A nanobody against the EthD domain-containing protein of Pedobacter hartonius

The site on this target, the EthD domain-containing protein from Pedobacter hartonius, poses a mixed chemical problem. Greasy and aromatic side chains from its strands and helices lie side by side, but histidines, lysines and an aspartate are set among and around them. A binder has to cover the oily part without stranding polar groups, and satisfy the polar part without giving up contact. The structures and the binding outcomes described here are all computational predictions; none has been measured.

The target sequence is: MIKFSFLIQRLPGMSFQDFVNYHKNKHAPLFTSIPEAEQYVRKYIVTHVIEAEGFPKPAYDAITEIWFESFKDFHKFFATETISKKCILMKAILLT
The starting nanobody, numbered sequentially along the chain, is: QVQLQESGGGLVQAGGSLRLSCAASGYPVSDLAMGWYRQAPGKEREFVAAILPGDFTVYADSVKGRFTISRDNAKNTVYLQMNSLKPEDTAVYYCAAKFFFFSGRVYWGQGTQVTVSS

Modelled complex:
């Protein structure tokens, strides 16, 4: 089993609360409902980052963690021709 | 690479309306976080509105109820309908695109001038 972690920043000037609302209530349910997610994704965790007193300001707003059974399954999910033009460009950004 | 071209700016009287367009190339706008920003002379660029994948919209408080962001996926274009314009809305308006939350880079258009006369 392998894990991929994605560091997420919101649009500049978008409020953190609006970002959390969208990410939690719109994006995460949409992502987990696609057929390819049911086929290949084994675990999906979204963590929203908060400021902590006495620590540096966070560089990112959220961490999304996605588990696959194998690298083959990850490759099938992200690198297939079906995904590469529409979904994989979003996901390929996560690999860079 | 995402490229953005704004149009539809101009001179309009207070209380009037204007529709800005942002034509995108290189990637579908339906999969991007698309936004409008504005910059008045001597001021910092400020957030105006955004439309996110799944048609979720966000507005700055100063424009809520007057401005509407929308998109046409067939034309790969995002719009900003601006109603009840005020002199305070005078600015260069910029279209912005960000790959779906995961990219740190924001792509910017060249801007279009909106001037609201009293």
């Amino acid at each position: 089993m392998i894990k991929f972690s994605f560091l997420i920043q919101r649009l500049p000037g978008m409020s953190f609360q609006d970002f959390v609302n969208y990410h939690k209530n719109k994006h995460a349910p949409l992502f987990t409902s696609i057929p390819e997610a049911e086929q290949y994704v084994r675990k999906y965790i979204v963590t929203h980052v908060i400021e902590a007193e006495g620590f540096p300001k966070p560089a990112y707003d959220a961490i999304t963690e996605i588990w696959f059974e194998s690298f083959k399954d990850f490759h099938k999910f992200f690198a297939t021709e079906t995904i590469s033009k529409k979904c994989i460009l979003m996901k390929a950004i996560l690999l860079t | 690479q995402v490229q953005l071209q704004e149009s539809g700016g101009g001179l309009v009287q207070a209380g009037g309306s204007l529709r800005l367009s942002c034509a995108a190339s290189g990637y579908p706008v339906s999969d991007l976080a698309m936004g409008w920003y504005r910059q008045a002379p001597g001021k910092e660029r400020e957030f105006v509105a955004a439309i996110l994948p799944g048609d979720f919209t966000v507005y700055a408080d100063s424009v809520k109820g007057r401005f509407t962001i929308s998109r046409d996926n067939a034309k790969n274009t995002v719009y900003l309908q601006m109603n009840s314009l005020k002199p305070e809305d005078t600015a260069v308006y910029y279209c912005a695109a960000k790959f779906f939350f995961f990219s740190g880079r924001v792509y910017w258009g060249q801007g279009t001038q909106v001037t609201v006369s009293s």

On the target, F6, I8, T64 and I66 come from strands, while D18, Y22, K26, H27, F31 and I88 come from helices. L11, P12 and M14 sit in a loop at one side. The starting nanobody meets this surface with all three CDR loops, and its framework residues Y37 and F47 rest on P12 and G13.

The first variant combines Y27F in CDR1 with F100K and G104R in CDR3. It is predicted to impair binding. In the starting design, binder F100 lies against target Y22 and H27, while Y27 only grazes K85 and L89, and G104 grazes Q9. No dependable pose is predicted for the variant, so its new contacts cannot be read. Trading an aromatic ring for a charged lysine at 100 may be part of the problem, but the three substitutions are not separated. The start remains the running best.

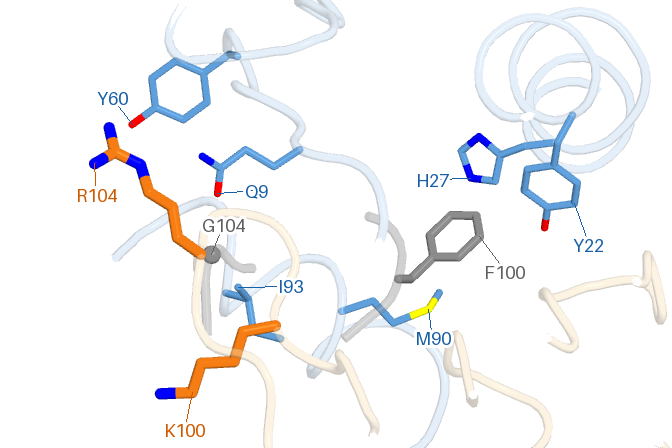
Substitutions F100K and G104R near target residues Y22, H27 and Q9, laid onto the earlier design's pose, with the old side chains gray, the new ones orange and the target's residues blue. These views use one predicted model apiece and draw its polar contacts as dashes; some don't hold up in repeat predictions, and the text doesn't count them.

Next come Y27K in CDR1 and G104N in CDR3, made together. Predicted binding is essentially unchanged, and the running best stays in place. Both positions touch the target only lightly beforehand, at K85 and L89 for Y27 and at Q9 for G104. With no reliable pose for the variant, the contacts don't explain the result further.

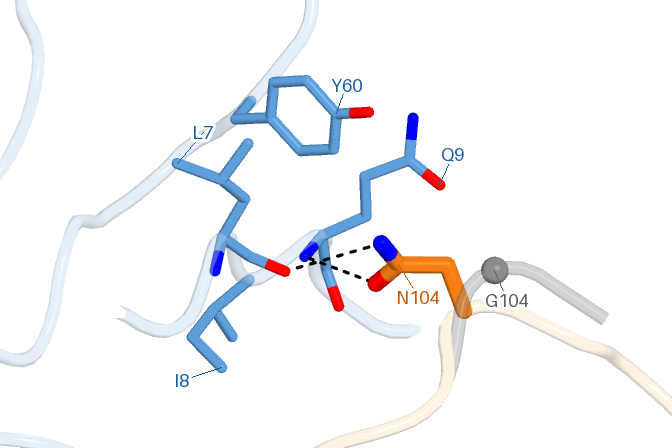
Substitution G104N near target residues L7, I8, Q9 and Y60.

V58I, at the end of CDR2, is tested alone. This too is predicted to leave binding about where it was, and it is not carried forward. V58 lies against target D18; I58 keeps that contact and adds M14. Meanwhile, neighboring L52 loses its own contact with M14, so the longer side chain seems to trade one contact for another.

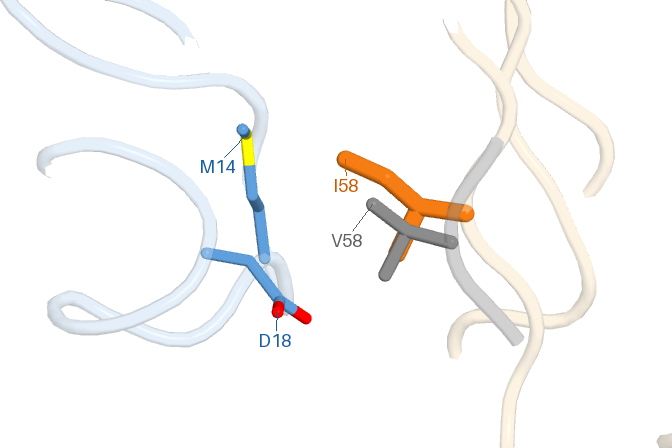
Substitution V58I beside target residues M14 and D18.

The next variant pairs L52M in CDR2 with F102V in CDR3. Together they are predicted to improve binding, and both are carried forward. M52 keeps the contacts L52 had with M14 and Y22. F102 merely brushes F6, L7, M90 and I93, whereas V102 sits firmly against L89 and M90. The smaller valine may fit better there, though the pair leaves the credit unassigned.

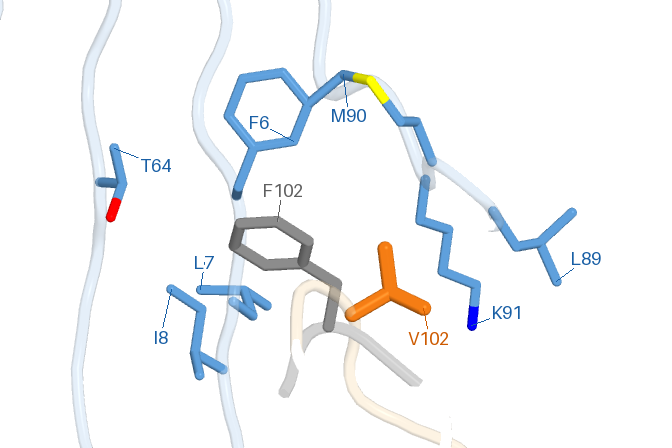
Substitution F102V among target residues F6, L89 and M90.

A33D places an acid in CDR1. On its own, it is predicted to improve binding, and it joins the running best. A33 touches only L11; D33 keeps that contact and adds a side-chain hydrogen bond to Y22. That polar link to a tyrosine is a plausible reason for the gain. Elsewhere F100 reaches I8 and F101 reaches T64, while the backbone hydrogen bond from P53 to Y22 disappears.

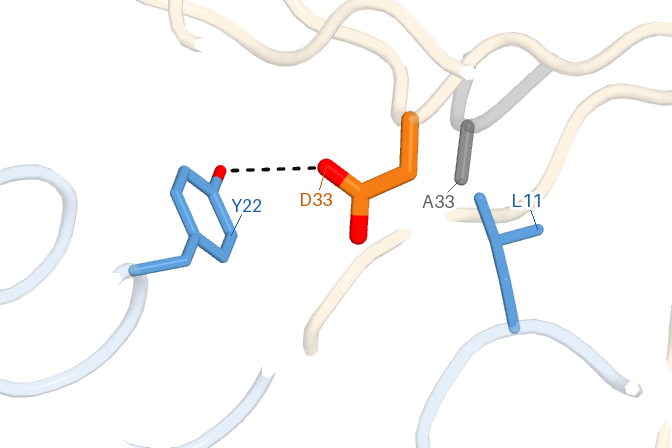
Substitution A33D beside target residues L11 and Y22.

F99H, in CDR3, is the only change in the following variant. It is predicted to impair binding severely, so the running best stands. F99 has no steady target contact beforehand, and H99 only skims I88, so local contacts don't account for the size of the loss. The accompanying changes are elsewhere: D33 loses its hydrogen bond to Y22, and F101 loses F31 and T64.

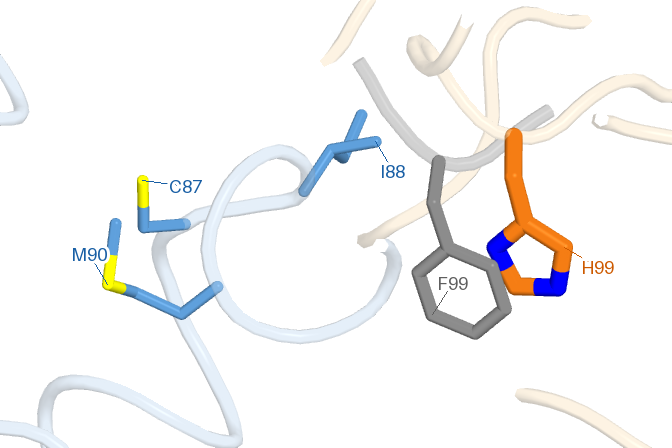
Substitution F99H near target residues C87, I88 and M90.

F100Y and Y107H, both in CDR3, are introduced together. The pair is predicted to impair binding by a wide margin and is dropped. In the running best, F100 is surrounded by I8, F19, Y22, H23 and H27, whereas Y107 has no steady contact. Tyrosine adds a hydroxyl to a largely nonpolar contact, which may be unwelcome, but no trustworthy pose emerges and Y107H could share the blame.

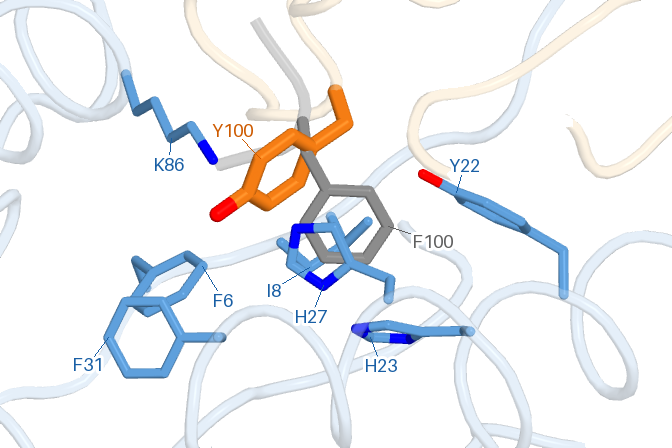
Substitution F100Y among target residues I8, Y22, H23 and H27.

Another variant joins M34T in CDR1 to F99H and F100W in CDR3. Again, binding is predicted to be much impaired, and the running best is kept. M34 only grazes L11, while F100 holds the broad set of contacts just described. Tryptophan is larger than phenylalanine and may not fit in its place. F99H is already costly alone, however, and without a dependable pose the three effects can't be divided.

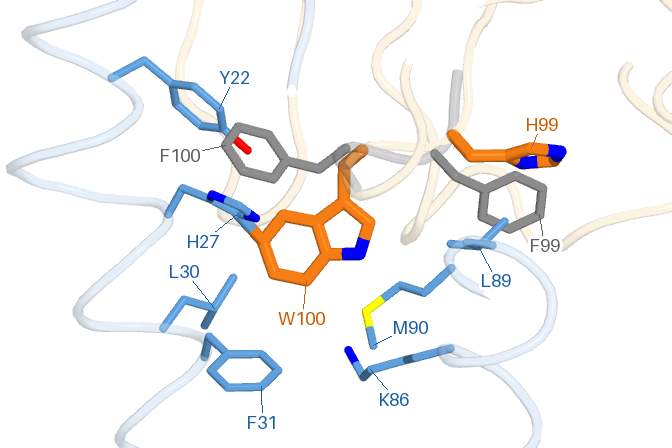
Substitutions F99H and F100W near target residues Y22, H27, F31 and M90.

F99H, F100W and F101L change three consecutive CDR3 residues. The set is predicted to impair binding severely and goes no further. H99 gains a side-chain hydrogen bond to the backbone of K86, but W100 keeps only H27 from the old F100 contacts and adds F31. L101 touches M90 alone, where F101 had met F6, I8, H27, F31, T64 and C87. The loss of so much aromatic contact is a likely contributor.

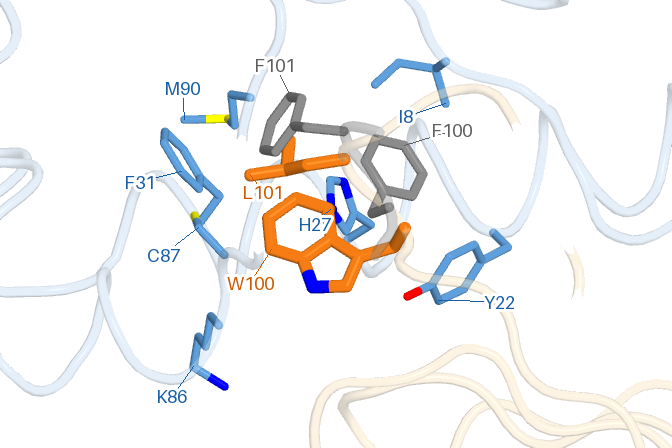
Substitutions F100W and F101L near target residues I8, H27, F31 and M90.

F101L is then made alone. It is predicted to impair binding, less drastically than the triple change, and the running best holds. The whole pose shifts: L101 now rests on A92 and I93 instead of the F101 contacts, and D33 loses its hydrogen bond to Y22. Leucine is nonpolar too, so the smaller, non-aromatic side chain is the likely shortcoming.

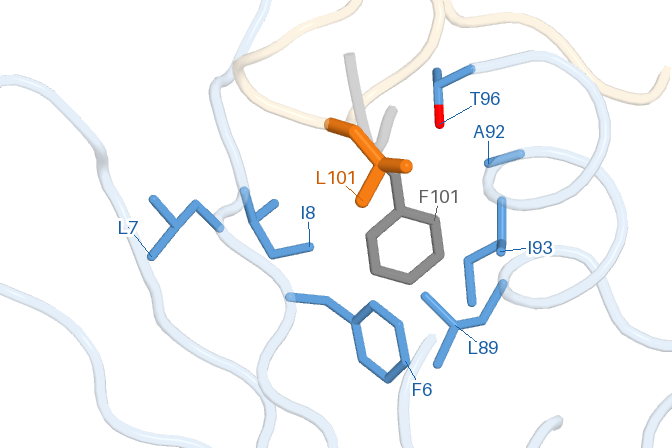
Substitution F101L near target residues F6, I8, A92 and I93, with the old binder laid onto the new pose.

The next set, K98Q, F99K and F101E, also lies in CDR3. Binding is predicted to be greatly impaired, and none of the three is retained. K98 had bonded through its side chain to the backbone of Q9 and lain against R10 and L11. No reliable pose replaces those contacts. Putting a charged glutamate where F101 met mostly nonpolar residues is a probable cost, though not one isolated here.

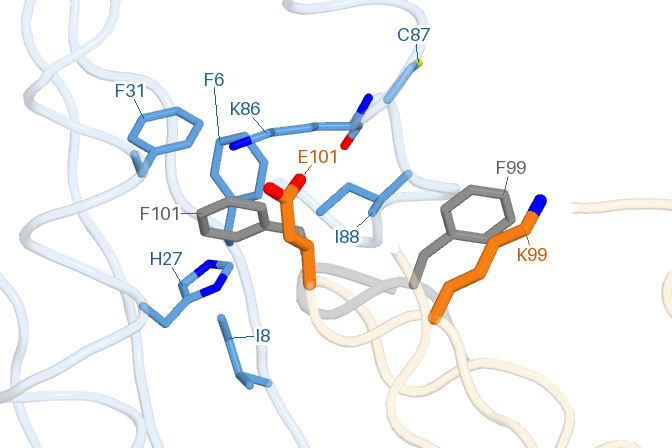
Substitutions F99K and F101E near target residues F6, I8, F31 and I88.

F56L in CDR2 is combined with F100Y and V102D in CDR3. The combination is predicted to impair binding severely, leaving the running best as it was. There are real gains: D102 forms a salt bridge with K91, and Y100 hydrogen-bonds to H23 and T64. Against them, position 100 loses F19 and Y22, F101 loses I8, H27 and T64, and L56 loses N21. The new polar links apparently don't repay the lost contacts.

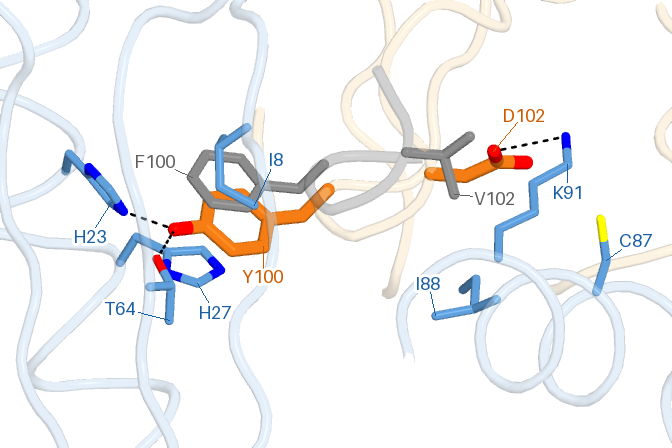
Substitutions F100Y and V102D near target residues H23, H27, T64 and K91.

G54I gives a CDR2 glycine a branched side chain. Alone, it is predicted to impair binding, and glycine is kept. G54 barely meets L30, while I54 lies against K26. The added contact comes with the loss of the D33 hydrogen bond to Y22, so the extra bulk may disturb a better arrangement nearby.

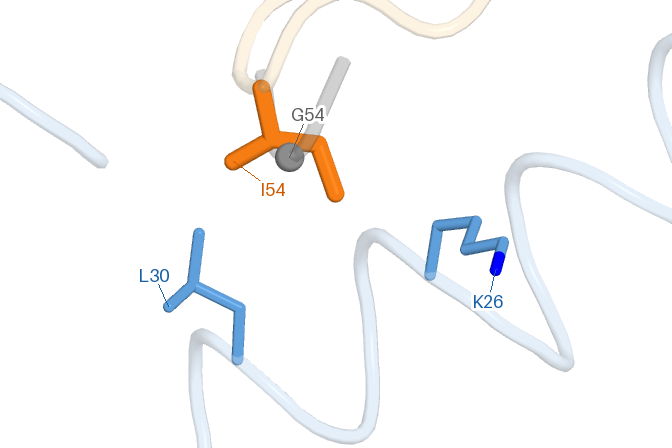
Substitution G54I near target residues K26 and L30.

F100H is now tried by itself in CDR3. It is predicted to impair binding severely and is rejected. The pose shifts, and H100 touches Y22 and I88 and hydrogen-bonds to H27, but I8, F19 and H23 are lost. The D33 bond to Y22 goes as well, despite a new salt bridge between D31 and K91. The more polar histidine ring seems a poor substitute for phenylalanine.

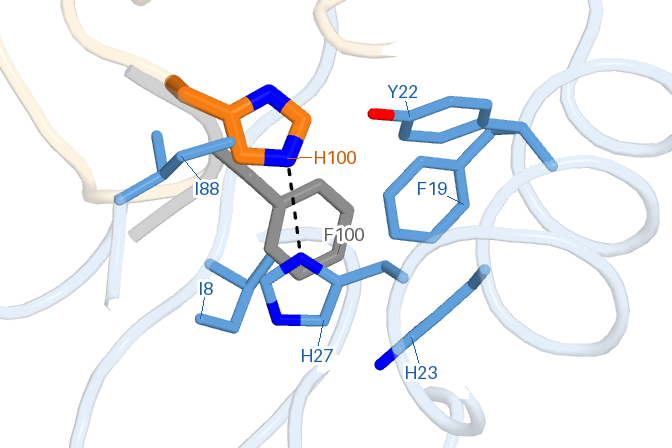
Substitution F100H among target residues I8, F19, Y22, H27 and I88.

S30T in CDR1 and G54L in CDR2 make up the next variant. Binding is predicted to be badly impaired, and the running best is unchanged. T30, like S30, has no steady target contact. L54 gains K26 and L30, yet D33 again loses its hydrogen bond to Y22. Bulk at 54 is the likelier fault, but the pairing leaves some doubt.

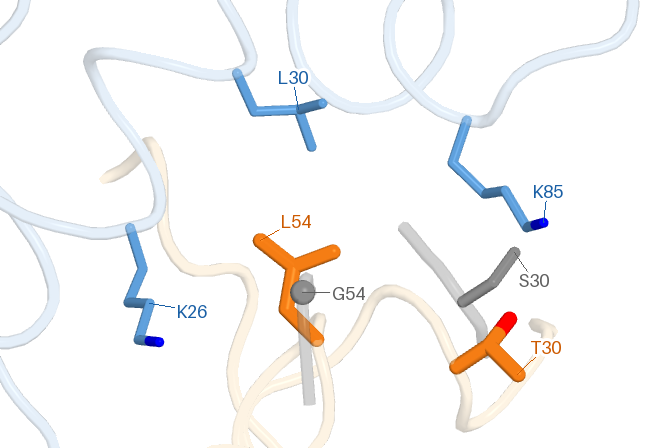
Substitutions S30T and G54L near target residues K26, L30 and K85.

M34T in CDR1, V58T in CDR2 and V106L in CDR3 arrive together. They are predicted to improve binding, and all three are carried forward. T58 keeps the D18 contact, adds M14 and hydrogen-bonds to D18, a natural match for an acidic residue. T34 still only skims L11, and L106 still rests on P12. The new bond is an attractive explanation, but the variant doesn't isolate it.

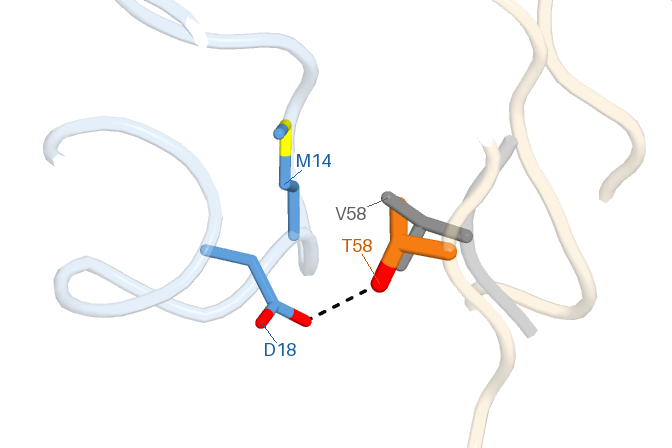
Substitution V58T beside target residues M14 and D18.

P53Y, in CDR2, is a single substitution. It is predicted to improve binding and becomes part of the running best. P53 does little more than brush Y22 and L30; Y53 lies against Y22, H27, L30 and F31, and its backbone hydrogen-bonds to Y22. A large aromatic side chain appears well suited to this partly aromatic patch.

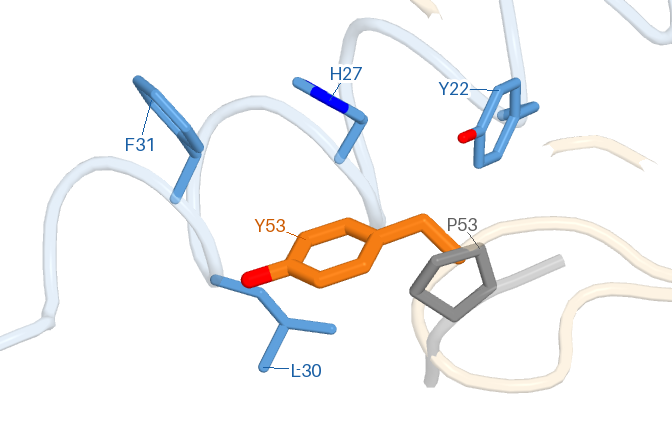
Substitution P53Y among target residues Y22, H27, L30 and F31.

Y27W in CDR1, F56L in CDR2 and F101I in CDR3 form the last variant. Together they are predicted to impair binding severely, and none is kept. Beforehand, Y27 touches S84, F56 covers N21, Y22 and K26, and F101 meets F6, H27, F31, T64 and I66. No dependable pose is predicted afterwards. Losing the aromatic ring at 101 may contribute, as isoleucine is smaller and not aromatic.

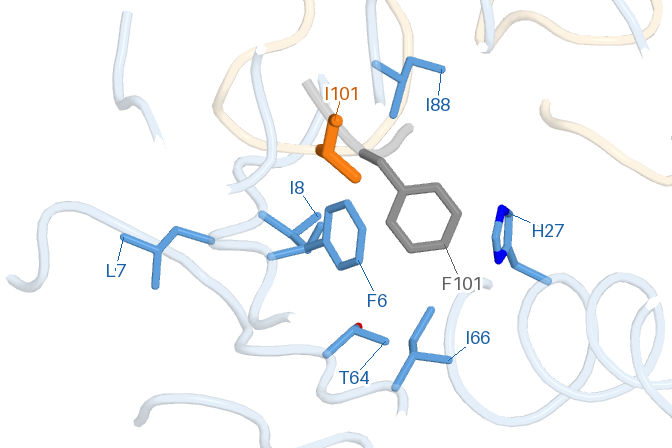
Substitution F101I near target residues F6, H27, T64 and I66, laid onto the earlier design's pose.

The overall best is therefore the design that P53Y completed. It differs from the start by A33D, M34T, L52M, P53Y, V58T, F102V and V106L, and is predicted to improve binding greatly over it.

The final sequence is: QVQLQESGGGLVQAGGSLRLSCAASGYPVSDLDTGWYRQAPGKEREFVAAIMYGDFTTYADSVKGRFTISRDNAKNTVYLQMNSLKPEDTAVYYCAAKFFFVSGRLYWGQGTQVTVSS

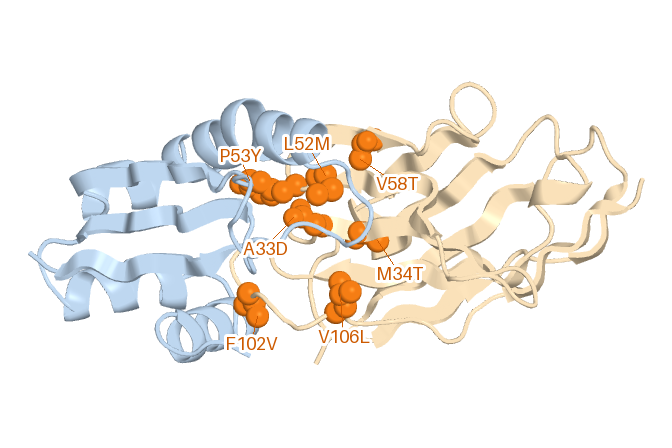
The whole final complex, with the target pale blue, the binder pale orange and the side chains that differ from the start shown as orange spheres.

What the predictions favor is an aromatic core with a few well-placed polar contacts. Positions 100 and 101 of the binder carry much of the interface, and both favor phenylalanine. At 100, histidine alone is very costly, and lysine, tyrosine and tryptophan appear only in losing combinations. At 101, leucine alone is worse, while isoleucine and glutamate fail in company. F99 is also best left alone, since histidine there is costly even though the contacts don't show why.

Around that core, position 53 favors a large aromatic side chain against Y22, H27, L30 and F31, and position 33 an acid that can hydrogen-bond to Y22. Threonine at 58 suits D18 on paper, and methionine at 52 and valine at 102 look favorable, but these three were accepted only in combinations. Position 54 favors glycine: isoleucine alone is worse, and leucine with S30T worse still. Above all, a new hydrogen bond or salt bridge is not enough if it costs the phenylalanines their contacts with the target's nonpolar and aromatic residues.